# Substitutions in a minibinder against Neisseria single-stranded DNA-binding protein

The target is single-stranded DNA-binding protein from Neisseria.

Target sequence: MPYDNTLHLMGFLGSDPEGGYFNDGTAHAKLSLAVNEKRRGRNGEQIEHTEWFSILLREKSAEFAMQYLKKGNCVSVWGSIWSRHFTDKQGSERTLYEVRGNKVKFISAKQSEVSERDTGDGGAAAYLG

Starting binder sequence: MKKKVIKVLKKSEFYKDKSKSESEIDAIIDGKKYTIYVFRNPDGTIVPFLVNENGKQVGTWYY

Predicted complex (target, then binder):
């Protein structure tokens, strides 16, 4: 049965990669990736929306991220999206999603010439964790 | 936020009992209510998910 589960995202890191090692010594990391979309509203106005993704990395891609990537870098990530379905304690069905990255490419460093936005935009919203 | 989530996780019965494959942990972090849904993969790795009081997933990590 043919199938595909492929995701590609490109955006900016909202924080330094958050990394560590599993008990068997395998590296892991999490990226907070901001993907900024510009579109027109129904009244013709320009609307800007930032979508935030948590990207989970392991092994070589995690080591690369921890060693070379930092807040403000533009990166491309390829991977897959996975879901977990369960019933919570209140009896409600829930679905959670995780993005498993298997390839990360550095695209560019942040530029100092856009410092007002970098300085003023300061960070991801609190729920980017 | 990762450090605060992991601190809560390490005090839980899920962390103490390696036979548990999933758990739901209520937490207050920085004055806001969250739920941590945490899963143990077959290889033993742990994946906590942070969900805010509106039901939105706002973070996840390997641990």
């Amino acid at each position: 049965m043919p199938y595909d589960n492929t995701l590609h995202l490109m955006g900016f890191l909202g924080s330094d990669p958050e990394g560590g090692y599993f008990n068997d010594g395998t590296a892991h990391a999490k990226l907070s990736l901001a993907v900024n979309e510009k579109r027109r509203g129904r009244n013709g106005e320009q609307i800007e929306h930032t979508e935030w993704f948590s990207i989970l990395l392991r092994e070589k891609s995690a080591e690369f991220a921890m060693q070379y990537l930092k807040k403000g870098n533009c990166v491309s990530v390829w991977g897959s999206i996975w879901s977990r379905h369960f019933t919570d304690k209140q009896g409600s069905e829930r679905t959670l999603y995780e993005v498993r990255g298997n390839k990360v490419k550095f695209i560019s460093a942040k530029q100092s010439e856009v410092s007002e936005r970098d300085t003023g935009d300061g960070g991801a919203a609190a729920y980017l964790g | 936020m990762k450090k605060k989530v992991i601190k809560v996780l390490k005090k839980s019965e899920f962390y103490k009992d390696k036979s548990k494959s999933e758990s739901e942990i209520d937490a207050i972090i920085d004055g806001k209510k969250y739920t941590i849904y945490v899963f143990r993969n077959p290889d033993g790795t742990i994946v906590p998910f942070l969900v805010n009081e509106n039901g939105k997933q706002v973070g996840t990590w390997y641990y």

All structures and binding outcomes here are computed rather than measured.

## Step 1: F49M+G59D

In the F49M+G59D variant, predicted recognition of the target about equals that of the starting design, our first template. Met49 packs against target Arg84, Leu96 and Glu98, as the phenylalanine did. Asp59 adds a salt bridge to target Lys30 and a hydrogen bond to Ser54. Losses elsewhere, including binder Trp61's hydrogen bond to target Glu18, may offset the gains. Neither substitution is kept.

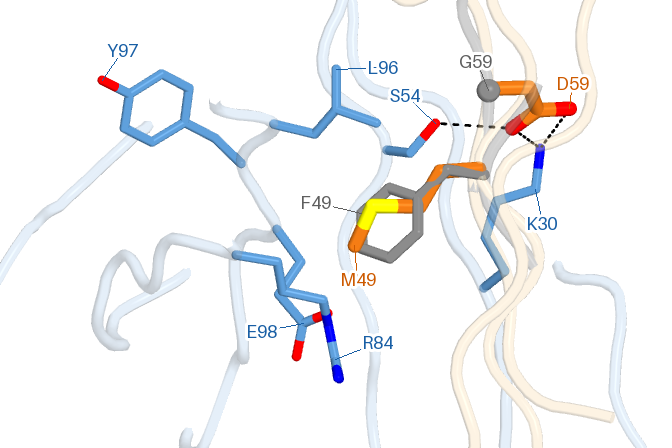
F49M+G59D, with old side chains gray, new ones orange and target residues, including Lys30, Ser54 and Leu96, blue. Only one of the repeated predictions is pictured each time, with dashes for its possible hydrogen bonds; the discussion ignores those that don't recur across predictions.

## Step 2: T60P

T60P is predicted to be strongly destabilizing for binding. In the template, Thr60 lies in the fourth strand against target Leu56. The proline variant cannot be placed reliably, so no contacts explain the loss.

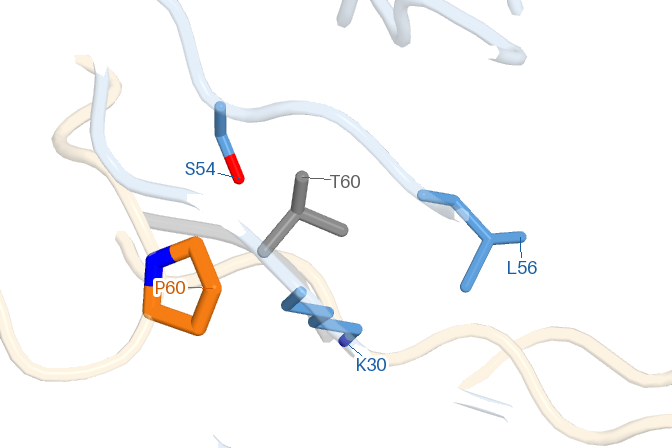
T60P beside target Lys30, Ser54 and Leu56.

## Step 3: Y37K

Versus the template, Y37K is expected to bind far worse. Tyr37, in the binder's second strand, rests on target Phe86, Arg94 and Leu96 and hydrogen-bonds to Arg94. The variant's position is uncertain, but lysine would remove the aromatic surface and bring a positive charge near the arginine.

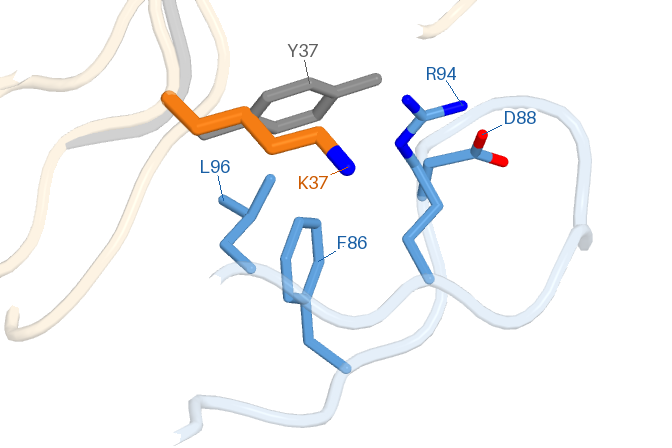
Y37K laid onto the template's pose, with target Phe86, Arg94 and Leu96.

## Step 4: E24L+N41D

E24L+N41D seems to hurt predicted binding badly. Binder Glu24 hydrogen-bonds to the backbone of target Lys89, and binder Asn41 to target Arg84. The variant has no dependable docking. A leucine side chain cannot hydrogen-bond, although either substitution could be responsible.

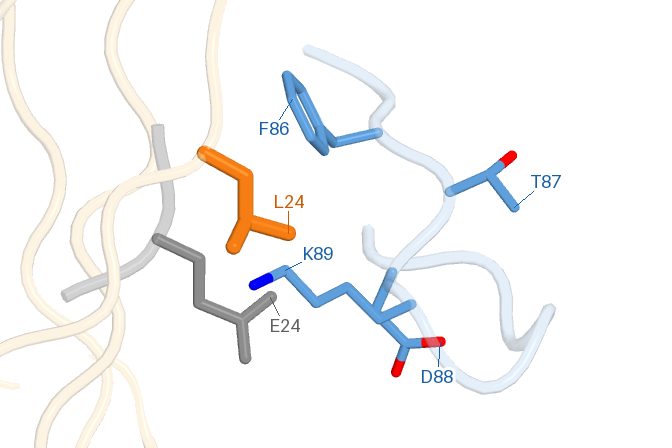
E24L near target Asp88 and Lys89.

## Step 5: F39W+V47Q+Q57H+Y62W

With these four substitutions, the modelled complex seems much more loosely bound. Binder Phe39 normally lies against target Arg84, Phe86 and Leu96, and binder Tyr62 against target Phe22, His28, Leu56, Leu57 and Arg58. Tryptophans may overfill these sites, but no clear arrangement emerges, and the four effects cannot be separated.

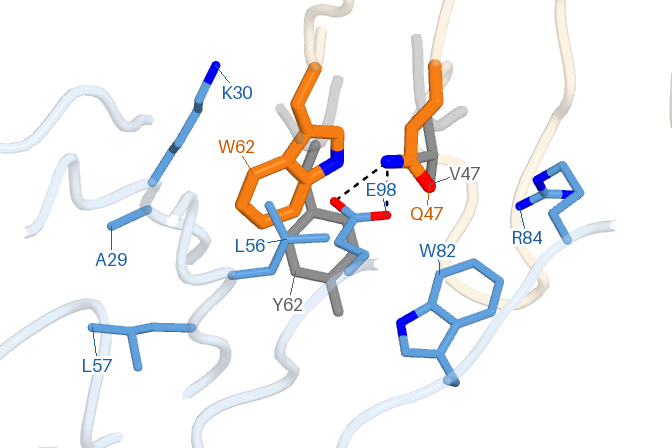
Y62W and V47Q with target Leu56, Leu57, Arg84 and Glu98.

## Step 6: Q57I

In the Q57I variant, predicted recognition is far poorer than in the template. Gln57, in a binder loop, hydrogen-bonds to the backbone of target Tyr97. Isoleucine has no polar group to do this, a plausible cause, though the variant's geometry is unresolved.

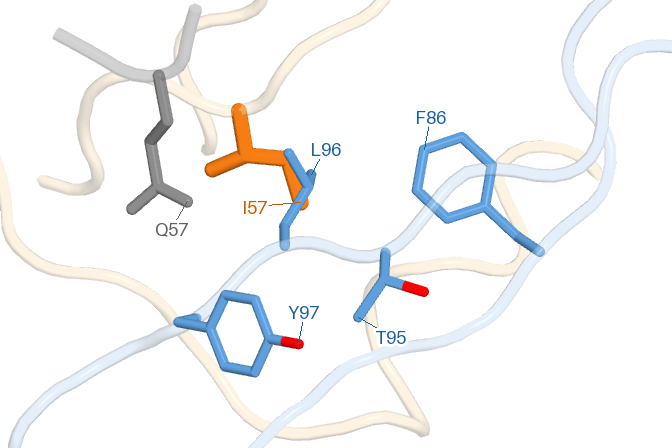
Q57I laid onto the template's pose, beside target Leu96 and Tyr97.

## Step 7: V51I+Y62F

The computed verdict on V51I+Y62F is a large destabilization of binding. Ile51, in the third strand, improves on valine's glancing contact with target Leu96. Phe62 keeps target Phe22, Leu56 and Arg58 but loses His28 and Leu57. This suggests a role for the tyrosine hydroxyl, without clearing Ile51.

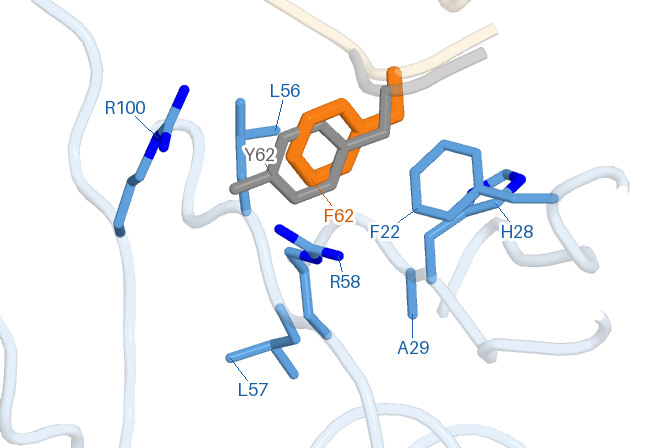
Y62F among target Phe22, His28, Leu56, Leu57 and Arg58.

## Step 8: Y63F

Versus the template, Y63F is predicted to bind about equally well. The binder's terminal tyrosine only grazes target Phe22 and His28, and phenylalanine still brushes Phe22, so this hydroxyl probably contributes little. The template is unchanged.

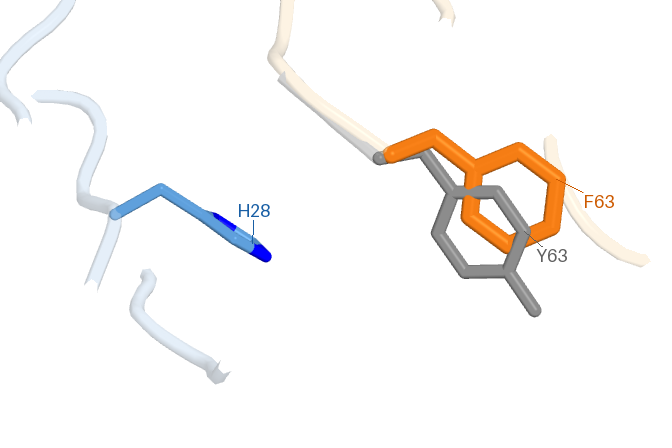
Y63F near target His28.

## Step 9: E24R+Q57H

E24R+Q57H seems very harmful to modelled binding. Both original residues hydrogen-bond to target backbone, at Lys89 and Tyr97 respectively, and the variant finds no convincing placement. Those bonds may be lost, and Arg24 might also repel target Lys89.

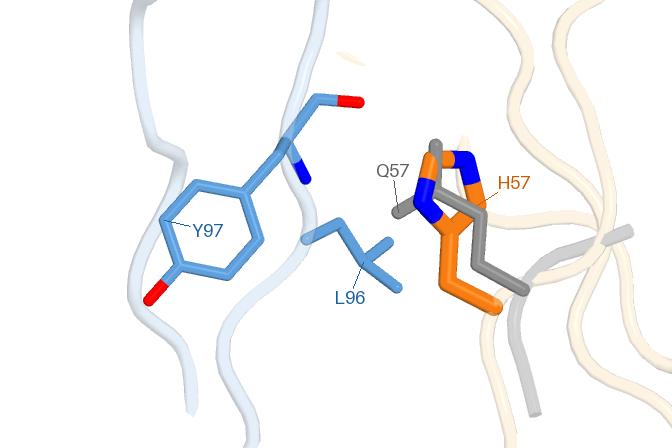
Q57H laid onto the template's pose, with target Leu96 and Tyr97.

## Step 10: W61N

With W61N, the predicted complex seems far more loosely bound. Trp61, in the binder's fourth strand, hydrogen-bonds to target Glu18 and lies against Lys30. Asparagine is probably too small to do both, though its own contacts cannot be assigned.

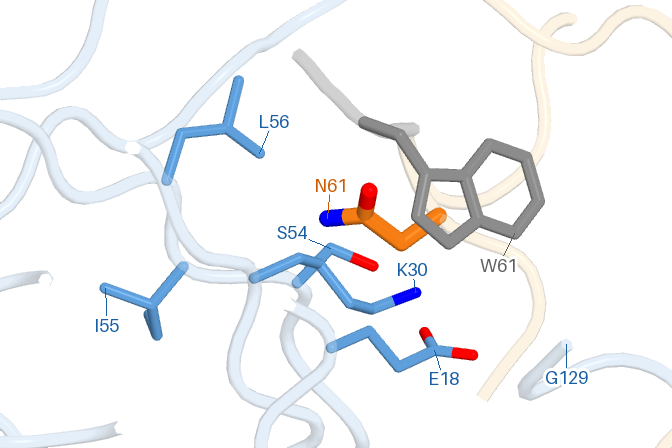
W61N laid onto the template's pose, near target Glu18 and Lys30.

## Step 11: V58Y

In the V58Y variant, computed recognition is much poorer than in the template. Binder Val58, also in the fourth strand, has no persistent contact with the target, and the variant's docking is uncertain. The contacts do not explain this result.

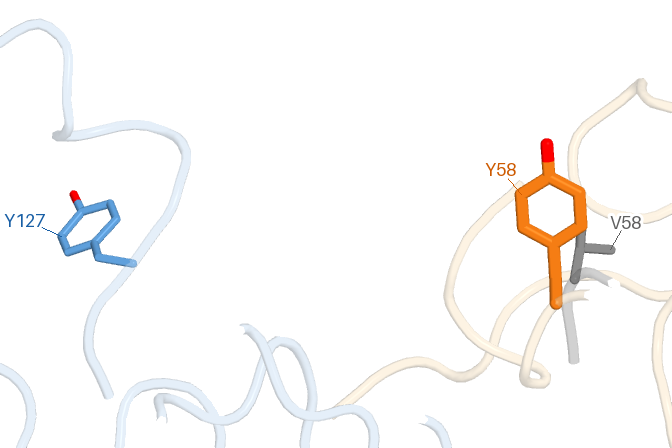
V58Y with target Tyr127.

## Step 12: E24S+V58N

E24S+V58N is predicted to destabilize binding severely, and it yields no trustworthy complex. Ser24 may be too short to reach the backbone of target Lys89 as glutamate does. However, replacing binder Val58 alone was already costly, so the cause is ambiguous.

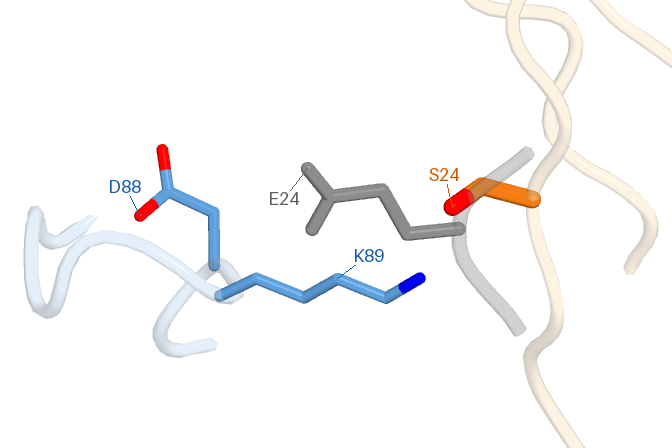
E24S laid onto the template's pose, beside target Asp88 and Lys89.

## Step 13: G59S

Versus the template, G59S is predicted to bind better. Where glycine hardly reaches target Ser54, this fourth-strand serine hydrogen-bonds to both Ser54 and Lys30. Binder Thr45 also gains a hydrogen bond to target Arg58. A small hydroxyl appears to suit this polar patch, without the losses seen in step 1. This variant becomes the template.

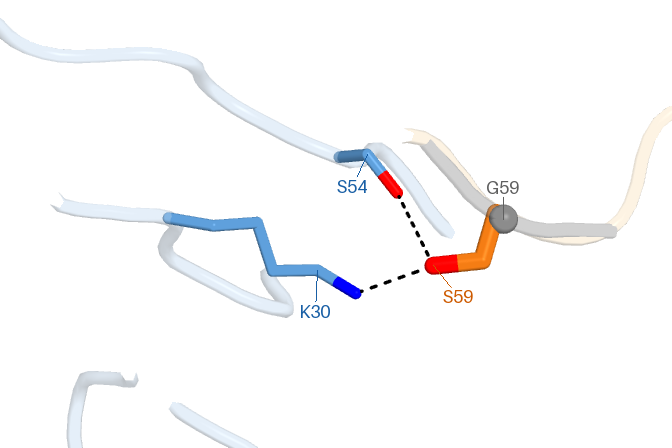
G59S with target Lys30 and Ser54.

## Step 14: P48V+T60P

P48V+T60P seems to hurt computed binding greatly. Binder position 48 makes no lasting target contact before or after. Pro60 meets target Ser54, Leu56 and Glu98 but gives up threonine's backbone hydrogen bond to Ser54. The binder shifts, its Lys2 leaving target Glu18 and its Tyr62 leaving target Leu57, which may account for the loss.

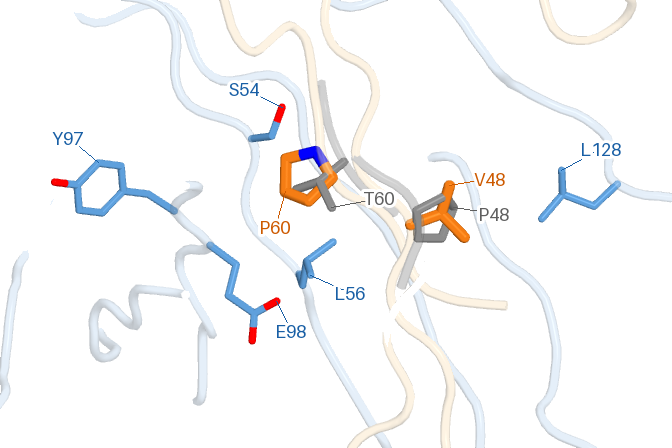
P48V+T60P with target Ser54, Leu56 and Glu98.

## Step 15: E22F+I36V+V47T+F49H

With this set, the modelled complex seems more tightly bound. The binder's new Phe22, in the first strand, packs against target Phe86, which glutamate only skimmed. In the third strand, Thr47 gains a hydrogen bond to target Arg84. His49 gives up packing there, but stays against target Leu96 and Glu98 and hydrogen-bonds to the latter. Binder Val51 settles onto target Leu96, while binder Val36 has no regular target contact.

Matching ring with ring and polar groups with charged ones plausibly helps, but no substitution can be credited alone. All four enter the template.

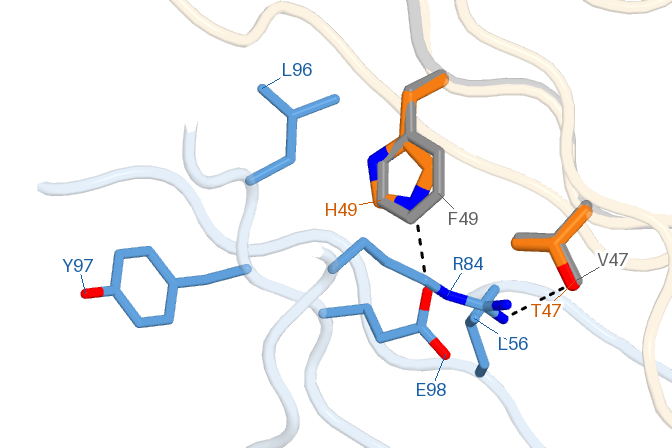
F49H and V47T with target Arg84, Leu96 and Glu98.

## Step 16: K20L

In the K20L variant, predicted recognition roughly equals the template's. Neither side chain at this binder loop position engages the target consistently, and the lysine stays.

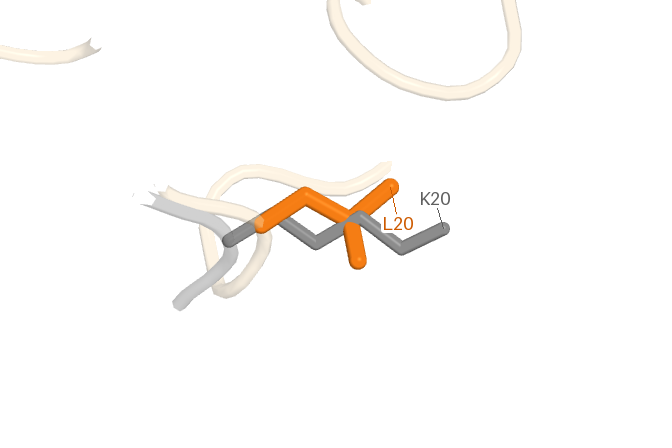
K20L, with no target residue close enough to draw.

## Step 17: P48V+T60P

On the present template, P48V+T60P is predicted to be stabilizing for binding. Pro60 keeps threonine's packing against target Leu56 and adds Ser54, while Val48 still has no stable target contact. Binder Thr47 gains packing on target Arg84. Some contacts go, including binder Ser59's hydrogen bond to target Ser54.

Only the four substitutions of step 15 distinguish this variant from that of step 14, so they presumably let the binder accommodate the pair without shifting. The contacts do not establish how. Both substitutions are carried forward.

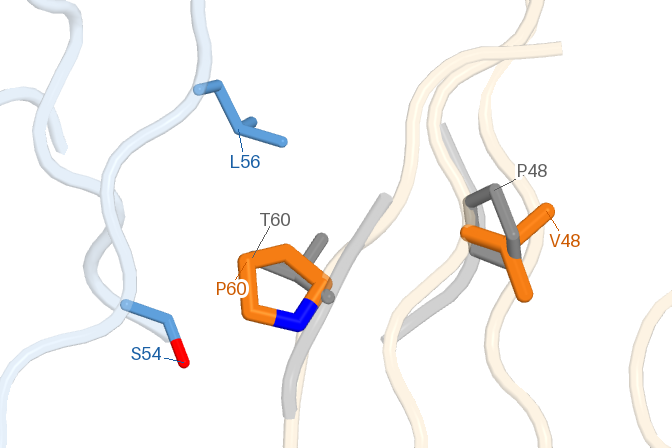
P48V+T60P with target Ser54 and Leu56.

## Step 18: Y62K

Versus the template, Y62K is expected to bind far worse. Of the tyrosine's broad packing, Lys62 retains only target Phe22, and its positive charge sits close to target Arg58. Binder Thr45 loses its hydrogen bond to that arginine. Lost packing and repulsion probably outweigh the restored bond from binder Ser59 to target Ser54.

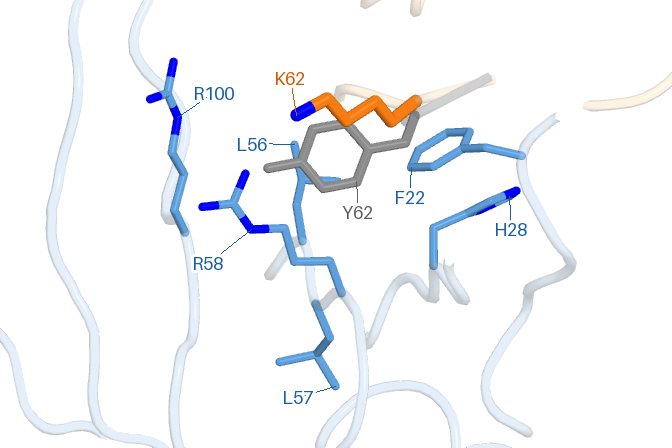
Y62K among target Phe22, His28, Leu56 and Arg58.

## The final design

The best design is that of step 17, carrying E22F+I36V+V47T+P48V+F49H+G59S+T60P. It is predicted to bind far better than the starting design, with a confidently modelled interface.

Final sequence: MKKKVIKVLKKSEFYKDKSKSFSEIDAIIDGKKYTVYVFRNPDGTITVHLVNENGKQVSPWYY

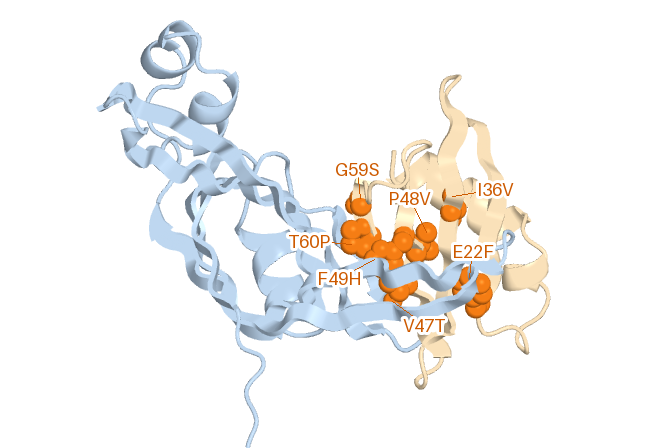
The final complex, with the target pale blue, the binder pale orange and side chains that differ from the start as orange spheres.

## What this target wants from a binder

The predictions favor aromatic side chains on two patches. Binder Phe22, Tyr37 and Phe39 gather around target Phe86, the latter two also covering Leu96. On the other patch, binder Tyr62 spans target Phe22, His28 and Leu56 through Arg58, while binder Trp61 engages target Glu18 and Lys30.

Around these, they favor compact polar groups: binder Thr47, His49 and Ser59 face target Arg84, Glu98 and Lys30 respectively, though only the serine was tested alone. Binder Glu24 and Gln57 hydrogen-bond to target backbone, and binder Asp26 and Asp43 form salt bridges with target Lys89 and Arg58.

The predictions disfavor lysine at binder positions 37 and 62, both beside target arginines, and asparagine in place of Trp61. Every variant replacing binder Glu24, Gln57 or Val58 also fares poorly. Pro60 is favored only alongside Val48 and the step 15 substitutions, so it should not be assumed to transfer to another template.